Fitting a nanobody to muconolactone delta-isomerase

This site on muconolactone delta-isomerase, from the Bacteroidota/Chlorobiota group, posed a problem of mixed chemistry. Its helices, strands and loops presented hydrophobic side chains among amides and charged groups, so a binder had to cover the oily surfaces without depriving the polar groups of water or hydrogen-bond partners. All structures and binding effects here were computed, not measured, and reflect how a structure prediction model judged the interface.

Target sequence: MNCIQAILTIDIDNLPANFQEIIKEEQAKIAQWKEEGILENFFLRQSKNGAVIIFKNVSQEQVETHMTTLPLYPLRKSIEYFPLIKQF

Starting nanobody (VHH) sequence: QVQLVESGGGVVQPGRSLRLSCAASGFTSDVGIMGWYRQAPGKQRELVASILLVTGTTNYADSVKGRFTISRDNSKNTMYLQMNSLKPEDTAVYYCAKADDFYRAVNMDYWGQGTQVTVSS

Predicted complex (target, then binder):
Amino acid sequence: MNCIQAILTIDIDNLPANFQEIIKEEQAKIAQWKEEGILENFFLRQSKNGAVIIFKNVSQEQVETHMTTLPLYPLRKSIEYFPLIKQF
Amino acid sequence: QVQLVESGGGVVQPGRSLRLSCAASGFTSDVGIMGWYRQAPGKQRELVASILLVTGTTNYADSVKGRFTISRDNSKNTMYLQMNSLKPEDTAVYYCAKADDFYRAVNMDYWGQGTQVTVSS
């Protein structure tokens, strides 16, 4: 199965005062992706400054578009994309 | 193992102040979020105030803005809630909570046992 890995790093030193509302909206977006069948896995990074998101059934261009809809996207330091082939 | 212990609750008259404390132990990192939640009888638990551990950025429920102040003492690993101008509507069990990652701000990882605050004349 072809997947796209998105590695998201957030600028946690500059989170705004409404950060809890932003996180609530972020989690709703992640749940929406799971319901739509495009989310394979969601991981919080052990560095505690971001996430790894594994997408399925979508192209890298579509993943890049989906990532722009995250409430935390304006606060990103970086996003890296890696095409993957799921083995099992 | 993370443990959270609240103290400072009690019975007070309207208009008075209380200061709640939350002693935290077992943390390996100074990142994430801590907060105070409260639950009145027959109501759902609600966020009162929270603080990002890295930056000290705070968030408050509208009902307590200007009256309550969250703070922490890093040397004692203790979080505080200063509650001024208390109203009968503030009567609740107050819980300290922590998450190790800011992404978990709406689903806290660790909870204390709670401390009762009662505001009545």

Residues are numbered sequentially along each chain, not by an antibody scheme. Every edit was made in the binder and compared with the reference, meaning the best design so far.

Trial 1 made the edit Y103H in CDR3, and it scored below the starting design. The tyrosine had rested against target E26, F42 and L44, with a backbone hydrogen bond to target Q27. The histidine variant could not be placed reliably, possibly because its smaller, more polar ring covered the hydrophobic strand residues less well.

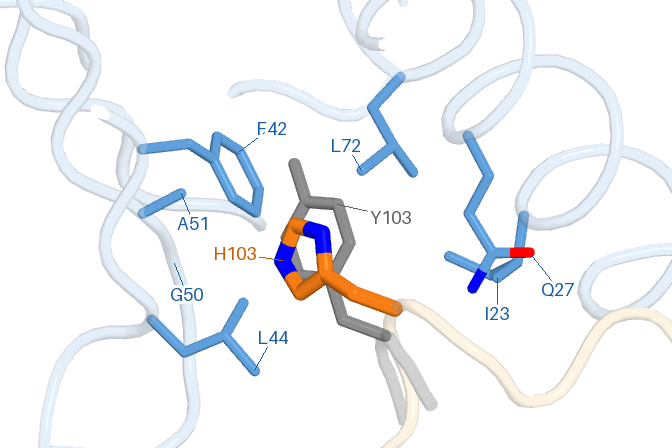
Y103H is shown with the old side chain in gray, the new one in orange and target residues, including Q27, F42 and L44, in blue. Here and below, any dashes link polar atoms that lie close in one sampled model; the description keeps to bonds found in a majority of the models.

Trial 2, T58W in CDR2, was disfavored by the calculation. The threonine had only grazed target A17, yet with tryptophan no dependable binding arrangement emerged. With so little direct contact to lose, the large ring may have disturbed neighboring binder residues.

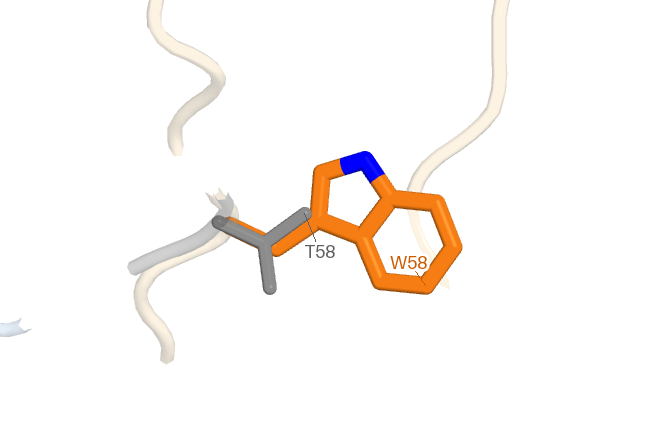
T58W is shown with no target residue near enough to be drawn.

With L52F in trial 3, the modelled interface deteriorated. This CDR2 leucine had nestled against target L15 and F19, whereas the variant's position on the target was uncertain. Phenylalanine kept the hydrophobic character, which suggested that its larger, rigid shape was the difficulty.

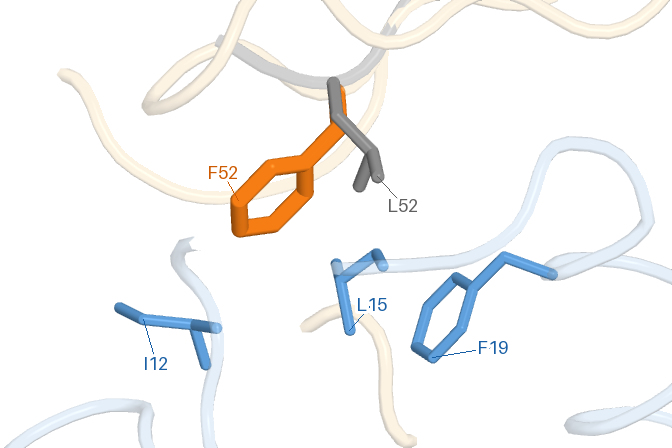
L52F is shown beside target I12, L15 and F19.

Trial 4 introduced D101N in CDR3, which was predicted to be strongly beneficial. Both aspartate and asparagine lay against target K48. Elsewhere, binder N59 gained contact with target Q20, binder I33 lost it, and binder A105 shifted its packing from target Q20 to I23. An acid beside a lysine looks attractive on paper, but removing water from a charged group is costly, and a neutral amide of similar size may have been easier to accommodate. The D101N variant became the reference.

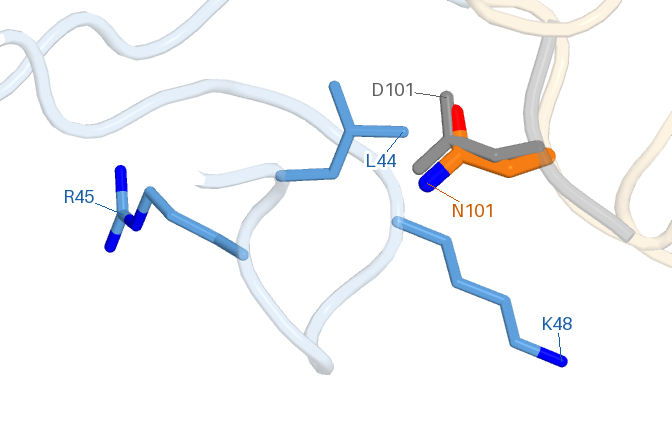
D101N is shown with target L44, R45 and K48.

Trial 5 repeated L52F, now alongside N101, and scored far below the reference. The leucine's packing against target L15 and F19 again gave way to an unreliable model of the complex. A penalty in both backgrounds supported the idea that the ring fitted poorly here.

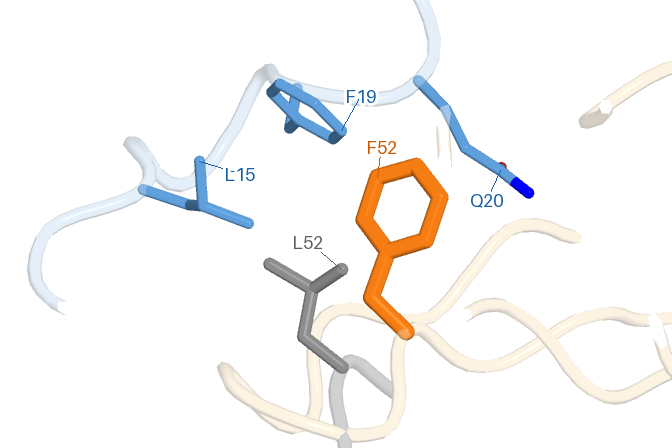
L52F is shown near target L15, F19 and Q20.

In trial 6, V54P in CDR2 was predicted to be harmful. Valine had brushed target D13, while proline made no consistent contact. Binder Y103 gained packing against target Q27, but binder N59 lost its hydrogen bond to the target A17 backbone, and binder N101 and Y103 lost contact with target K48 and G50, respectively. Proline restricts the backbone, so a reshaped loop could have caused these scattered changes.

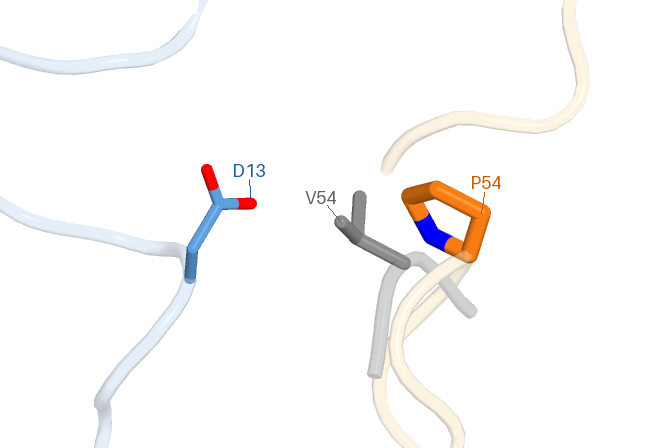
V54P is shown next to target D13.

The edit in trial 7 was T58A, and the modelled interface improved. Alanine skimmed target A17 and F19 just as threonine had, so the contacts did not explain the gain. Taken with the tryptophan result, it suggested that a small side chain suited this position. T58A joined D101N in the reference.

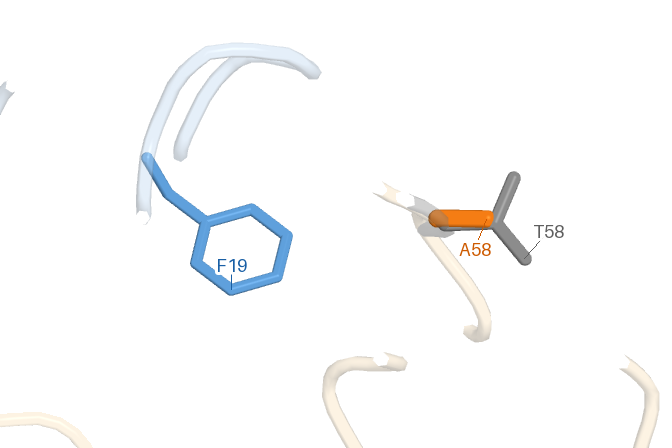
T58A is shown with target F19.

Trial 8, L52E, was strongly disfavored. Leucine had met target L15 and F19, and the glutamate variant found no convincing placement. A carboxylate would probably have given up water against these nonpolar side chains with no partner to compensate.

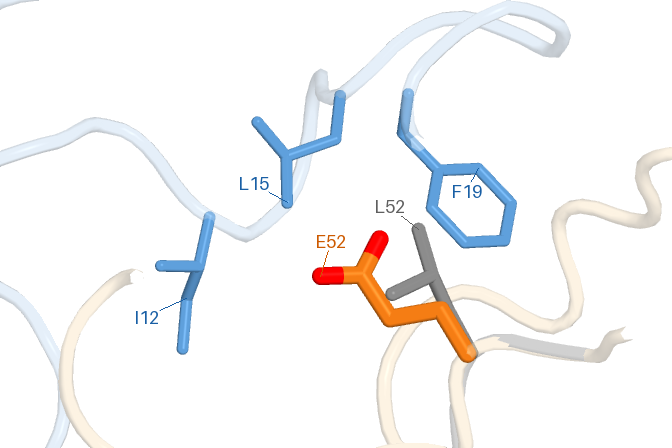
L52E is laid onto the earlier design's pose, beside target I12, L15 and F19.

Y103G, in trial 9, was predicted to be highly deleterious. In this reference, the tyrosine touched target E26, L44, G50, A51 and L72, and its backbone bonded to target Q27. With glycine, the binding mode was unresolved. Glycine can still make backbone hydrogen bonds, so lost ring packing, perhaps with a looser loop, was the likelier cause.

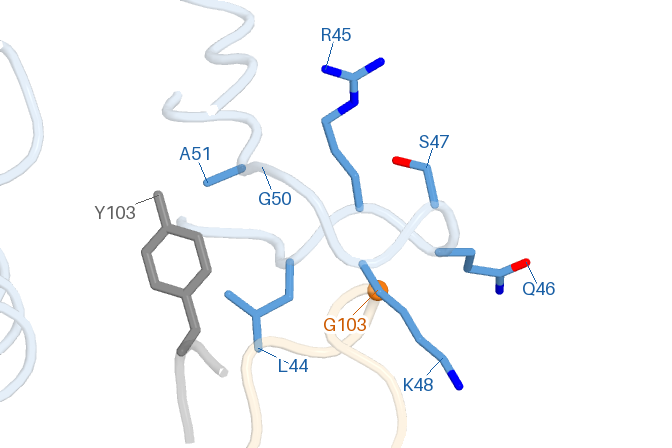
Y103G is overlaid on the earlier design's pose, with target residues including L44, G50 and A51.

Trial 10 tested Y103S, which scored far below the reference. No trustworthy arrangement replaced the tyrosine's broad contact with the target. Serine offered a hydroxyl without the ring that carries it outward, and presumably could not span the surface around target L44 and L72.

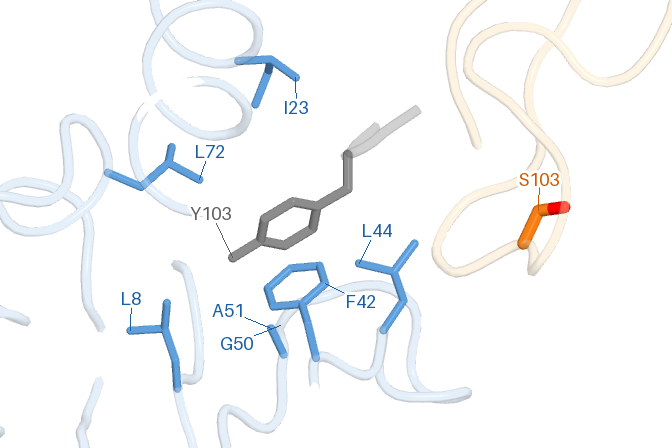
Y103S is laid onto the earlier design's pose, among target residues including F42, L44 and L72.

With N101M in trial 11, the modelled interface deteriorated sharply. Asparagine had leaned on target K48, while the methionine variant could not be positioned with confidence. Methionine is also uncharged, so neutrality alone seemed insufficient, and the amide's compact shape or polarity probably mattered too.

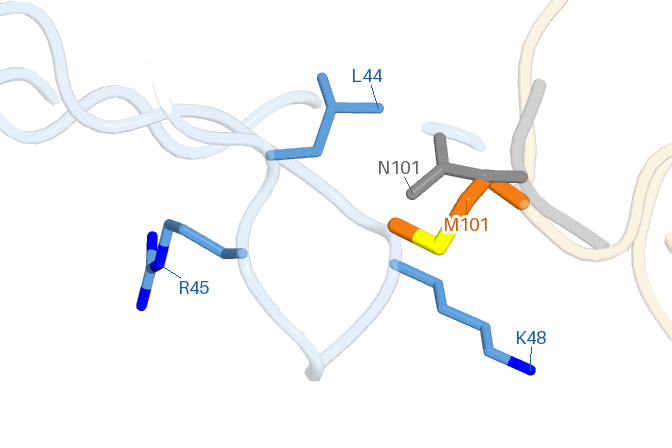
N101M is superimposed on the earlier design's pose, near target L44, R45 and K48.

Trial 12 made the CDR3 edit A105R, which the calculation heavily disfavored. Alanine had sat against target I23 while its backbone hydrogen-bonded to target Q20. The arginine variant yielded no reliable complex. A backbone so close to the target helix may have left little room for a long, charged side chain.

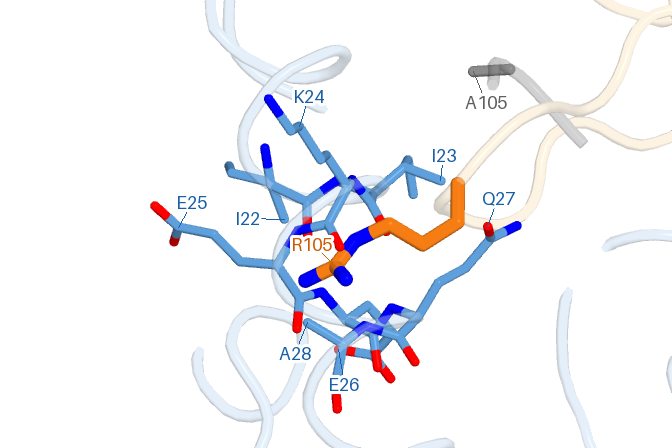
A105R is laid onto the earlier design's pose, along target residues including I23, K24 and Q27.

A105L followed in trial 13 and was predicted to be very harmful. Alanine's contacts with target Q20 and I23 again gave way to an uncertain placement. Because an uncharged, hydrophobic replacement also fared badly, bulk was the simplest explanation for both edits.

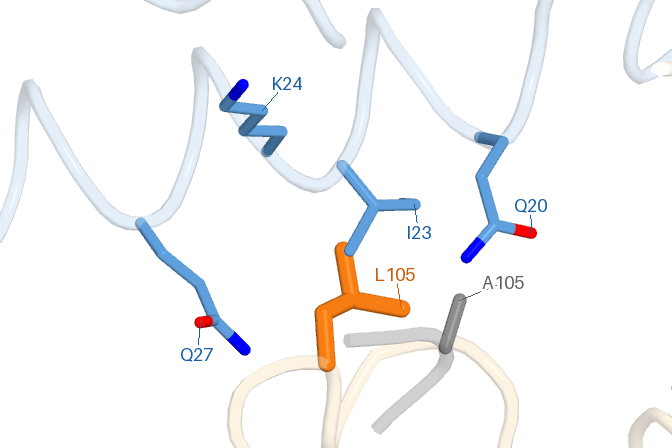
A105L is overlaid on the earlier design's pose, with target Q20, I23, K24 and Q27.

In trial 14, F102V in CDR3 scored far below the reference. Phenylalanine had reached target I10, I12, L15, I23, N49 and L72, a largely hydrophobic cluster, of which valine retained only L15. Binder N59 also lost its hydrogen bond to target A17 and its packing against target Q20, and binder T57 parted from target F19. New contacts, including binder Y103 with target I10, did not compensate. Valine was apparently too short to fill the ring's space.

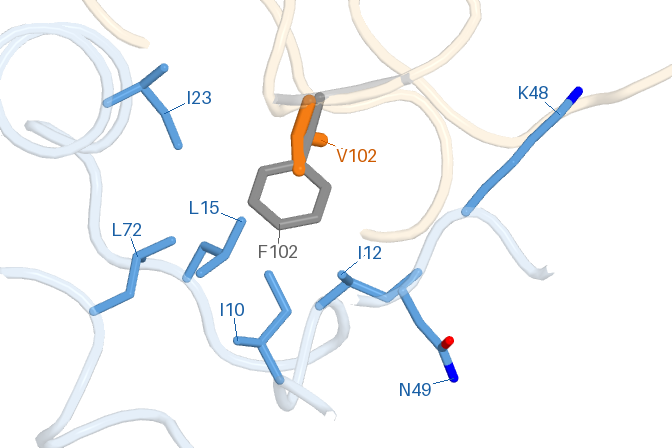
F102V is shown among target residues including I10, I12, L15, I23 and L72.

Trial 15, T57V in CDR2, was predicted to be neutral. Both side chains lay against target A17 and F19. Valine resembles threonine with a methyl in place of the hydroxyl, so shape seemed to matter more here than polarity. The reference kept T57.

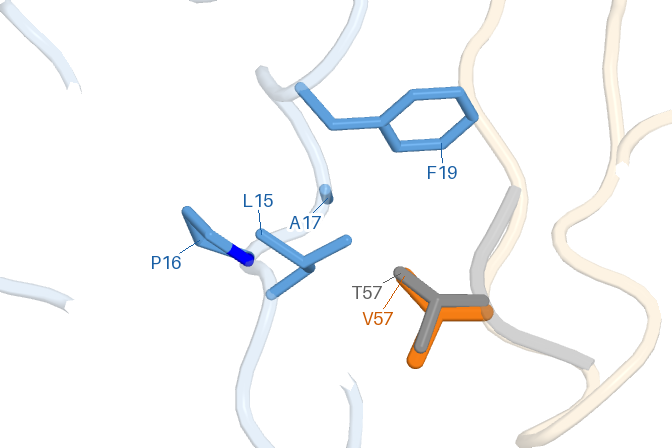
T57V is shown beside target L15, P16, A17 and F19.

Trial 16 introduced I33V in CDR1, and the calculation favored it. Valine preserved the contact with target F19 despite being one carbon smaller. Binder A105 gained packing against target F19 as binder T57 lost it, and binder Y103 gained packing against target Q27 while leaving target G50 and A51. The shorter side chain may have let CDR3 settle differently against the helix. I33V was carried into the reference.

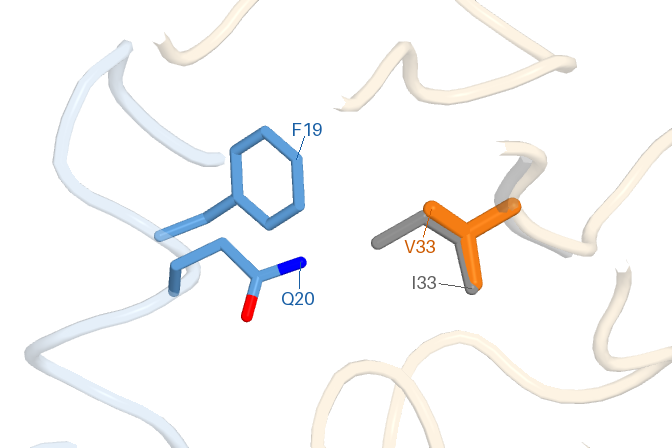
I33V is shown with target F19 and Q20.

The CDR2 edit S50R, in trial 17, was predicted to be strongly deleterious. Serine had formed a hydrogen bond with target Q20, and the arginine variant had no well-defined binding mode. Arginine can also donate hydrogen bonds, but it was probably too long to do so in the same space.

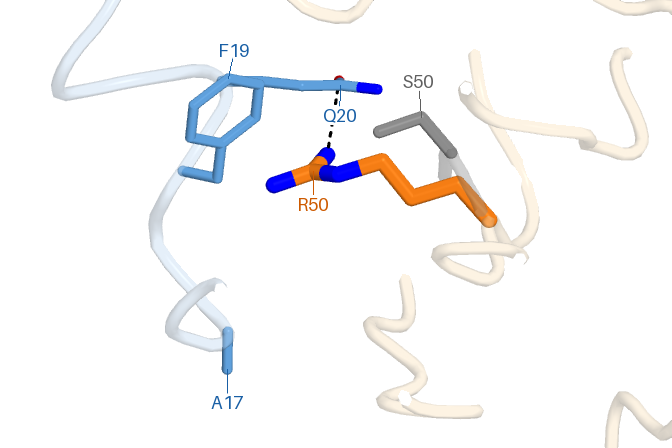
S50R is shown near target A17, F19 and Q20.

In trial 18, D100T in CDR3 scored about level with the reference. Aspartate had made only glancing contact with target K48, whereas threonine formed a backbone hydrogen bond to it. An added hydrogen bond thus did not guarantee a better predicted interface, and D100 was retained.

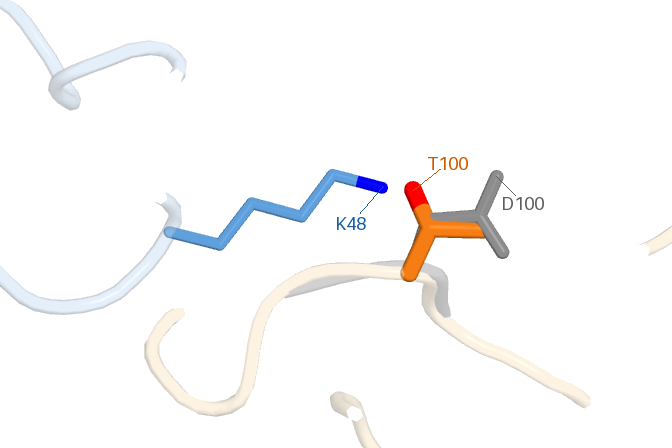
D100T is shown next to target K48.

Trial 19 tested Y103N, and the modelled interface deteriorated greatly. Tyrosine had covered target E26, Q27, F42 and L44, with its backbone bonded to Q27, while the asparagine variant could not be reliably seated. As with histidine, glycine and serine, the likely shortfall was the loss of a large aromatic surface.

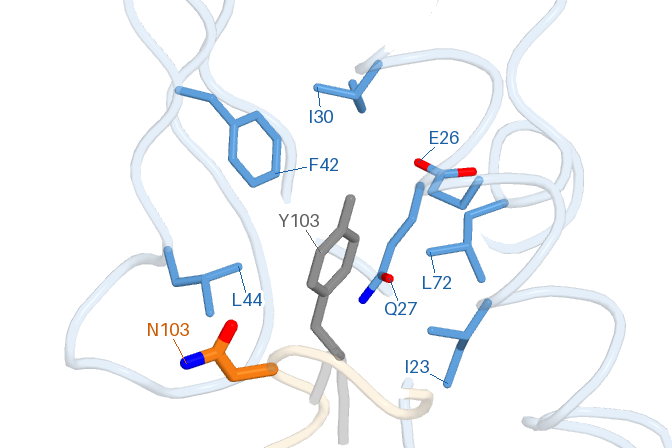
Y103N is laid onto the earlier design's pose, with target residues including E26, Q27, F42 and L44.

The best design overall was the reference established in trial 16. It combined I33V, T58A and D101N, scored far above the starting design and had a confidently predicted interface.

Final sequence: QVQLVESGGGVVQPGRSLRLSCAASGFTSDVGVMGWYRQAPGKQRELVASILLVTGTANYADSVKGRFTISRDNSKNTMYLQMNSLKPEDTAVYYCAKADNFYRAVNMDYWGQGTQVTVSS

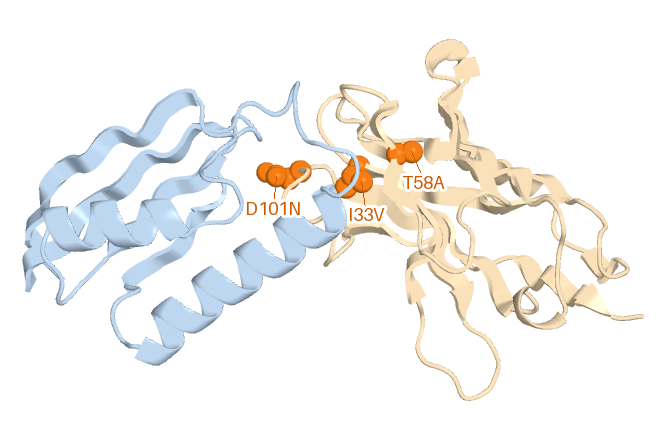
The whole final complex is shown with the target in pale blue, the binder in pale orange and the side chains changed by I33V, T58A and D101N as orange spheres.

Taken together, the predictions favored a binder anchored by large aromatic residues in CDR3: F102 in the target's hydrophobic cluster of I10, I12, L15, I23 and L72, and Y103 across target E26, Q27, F42 and L44. Beside these, they preferred a compact, neutral amide at binder position 101, against target K48, and a small alanine at 105, whose backbone bonded to target Q20.

Around target F19 and Q20, the calculation favored modest side chains on the binder: valine at 33, leucine at 52, a hydrogen-bonding serine at 50 and alanine at the peripheral position 58. Binder S29, N59 and N107 supplied modelled hydrogen bonds to target K48, A17 and Q27, respectively, although no edit tested them directly. T57V and D100T were predicted to be harmless. The changes to avoid, by these predictions, were shrinking either aromatic anchor, adding bulk at binder positions 50, 58 or 105, and placing phenylalanine or glutamate at 52, proline at 54 or methionine at 101.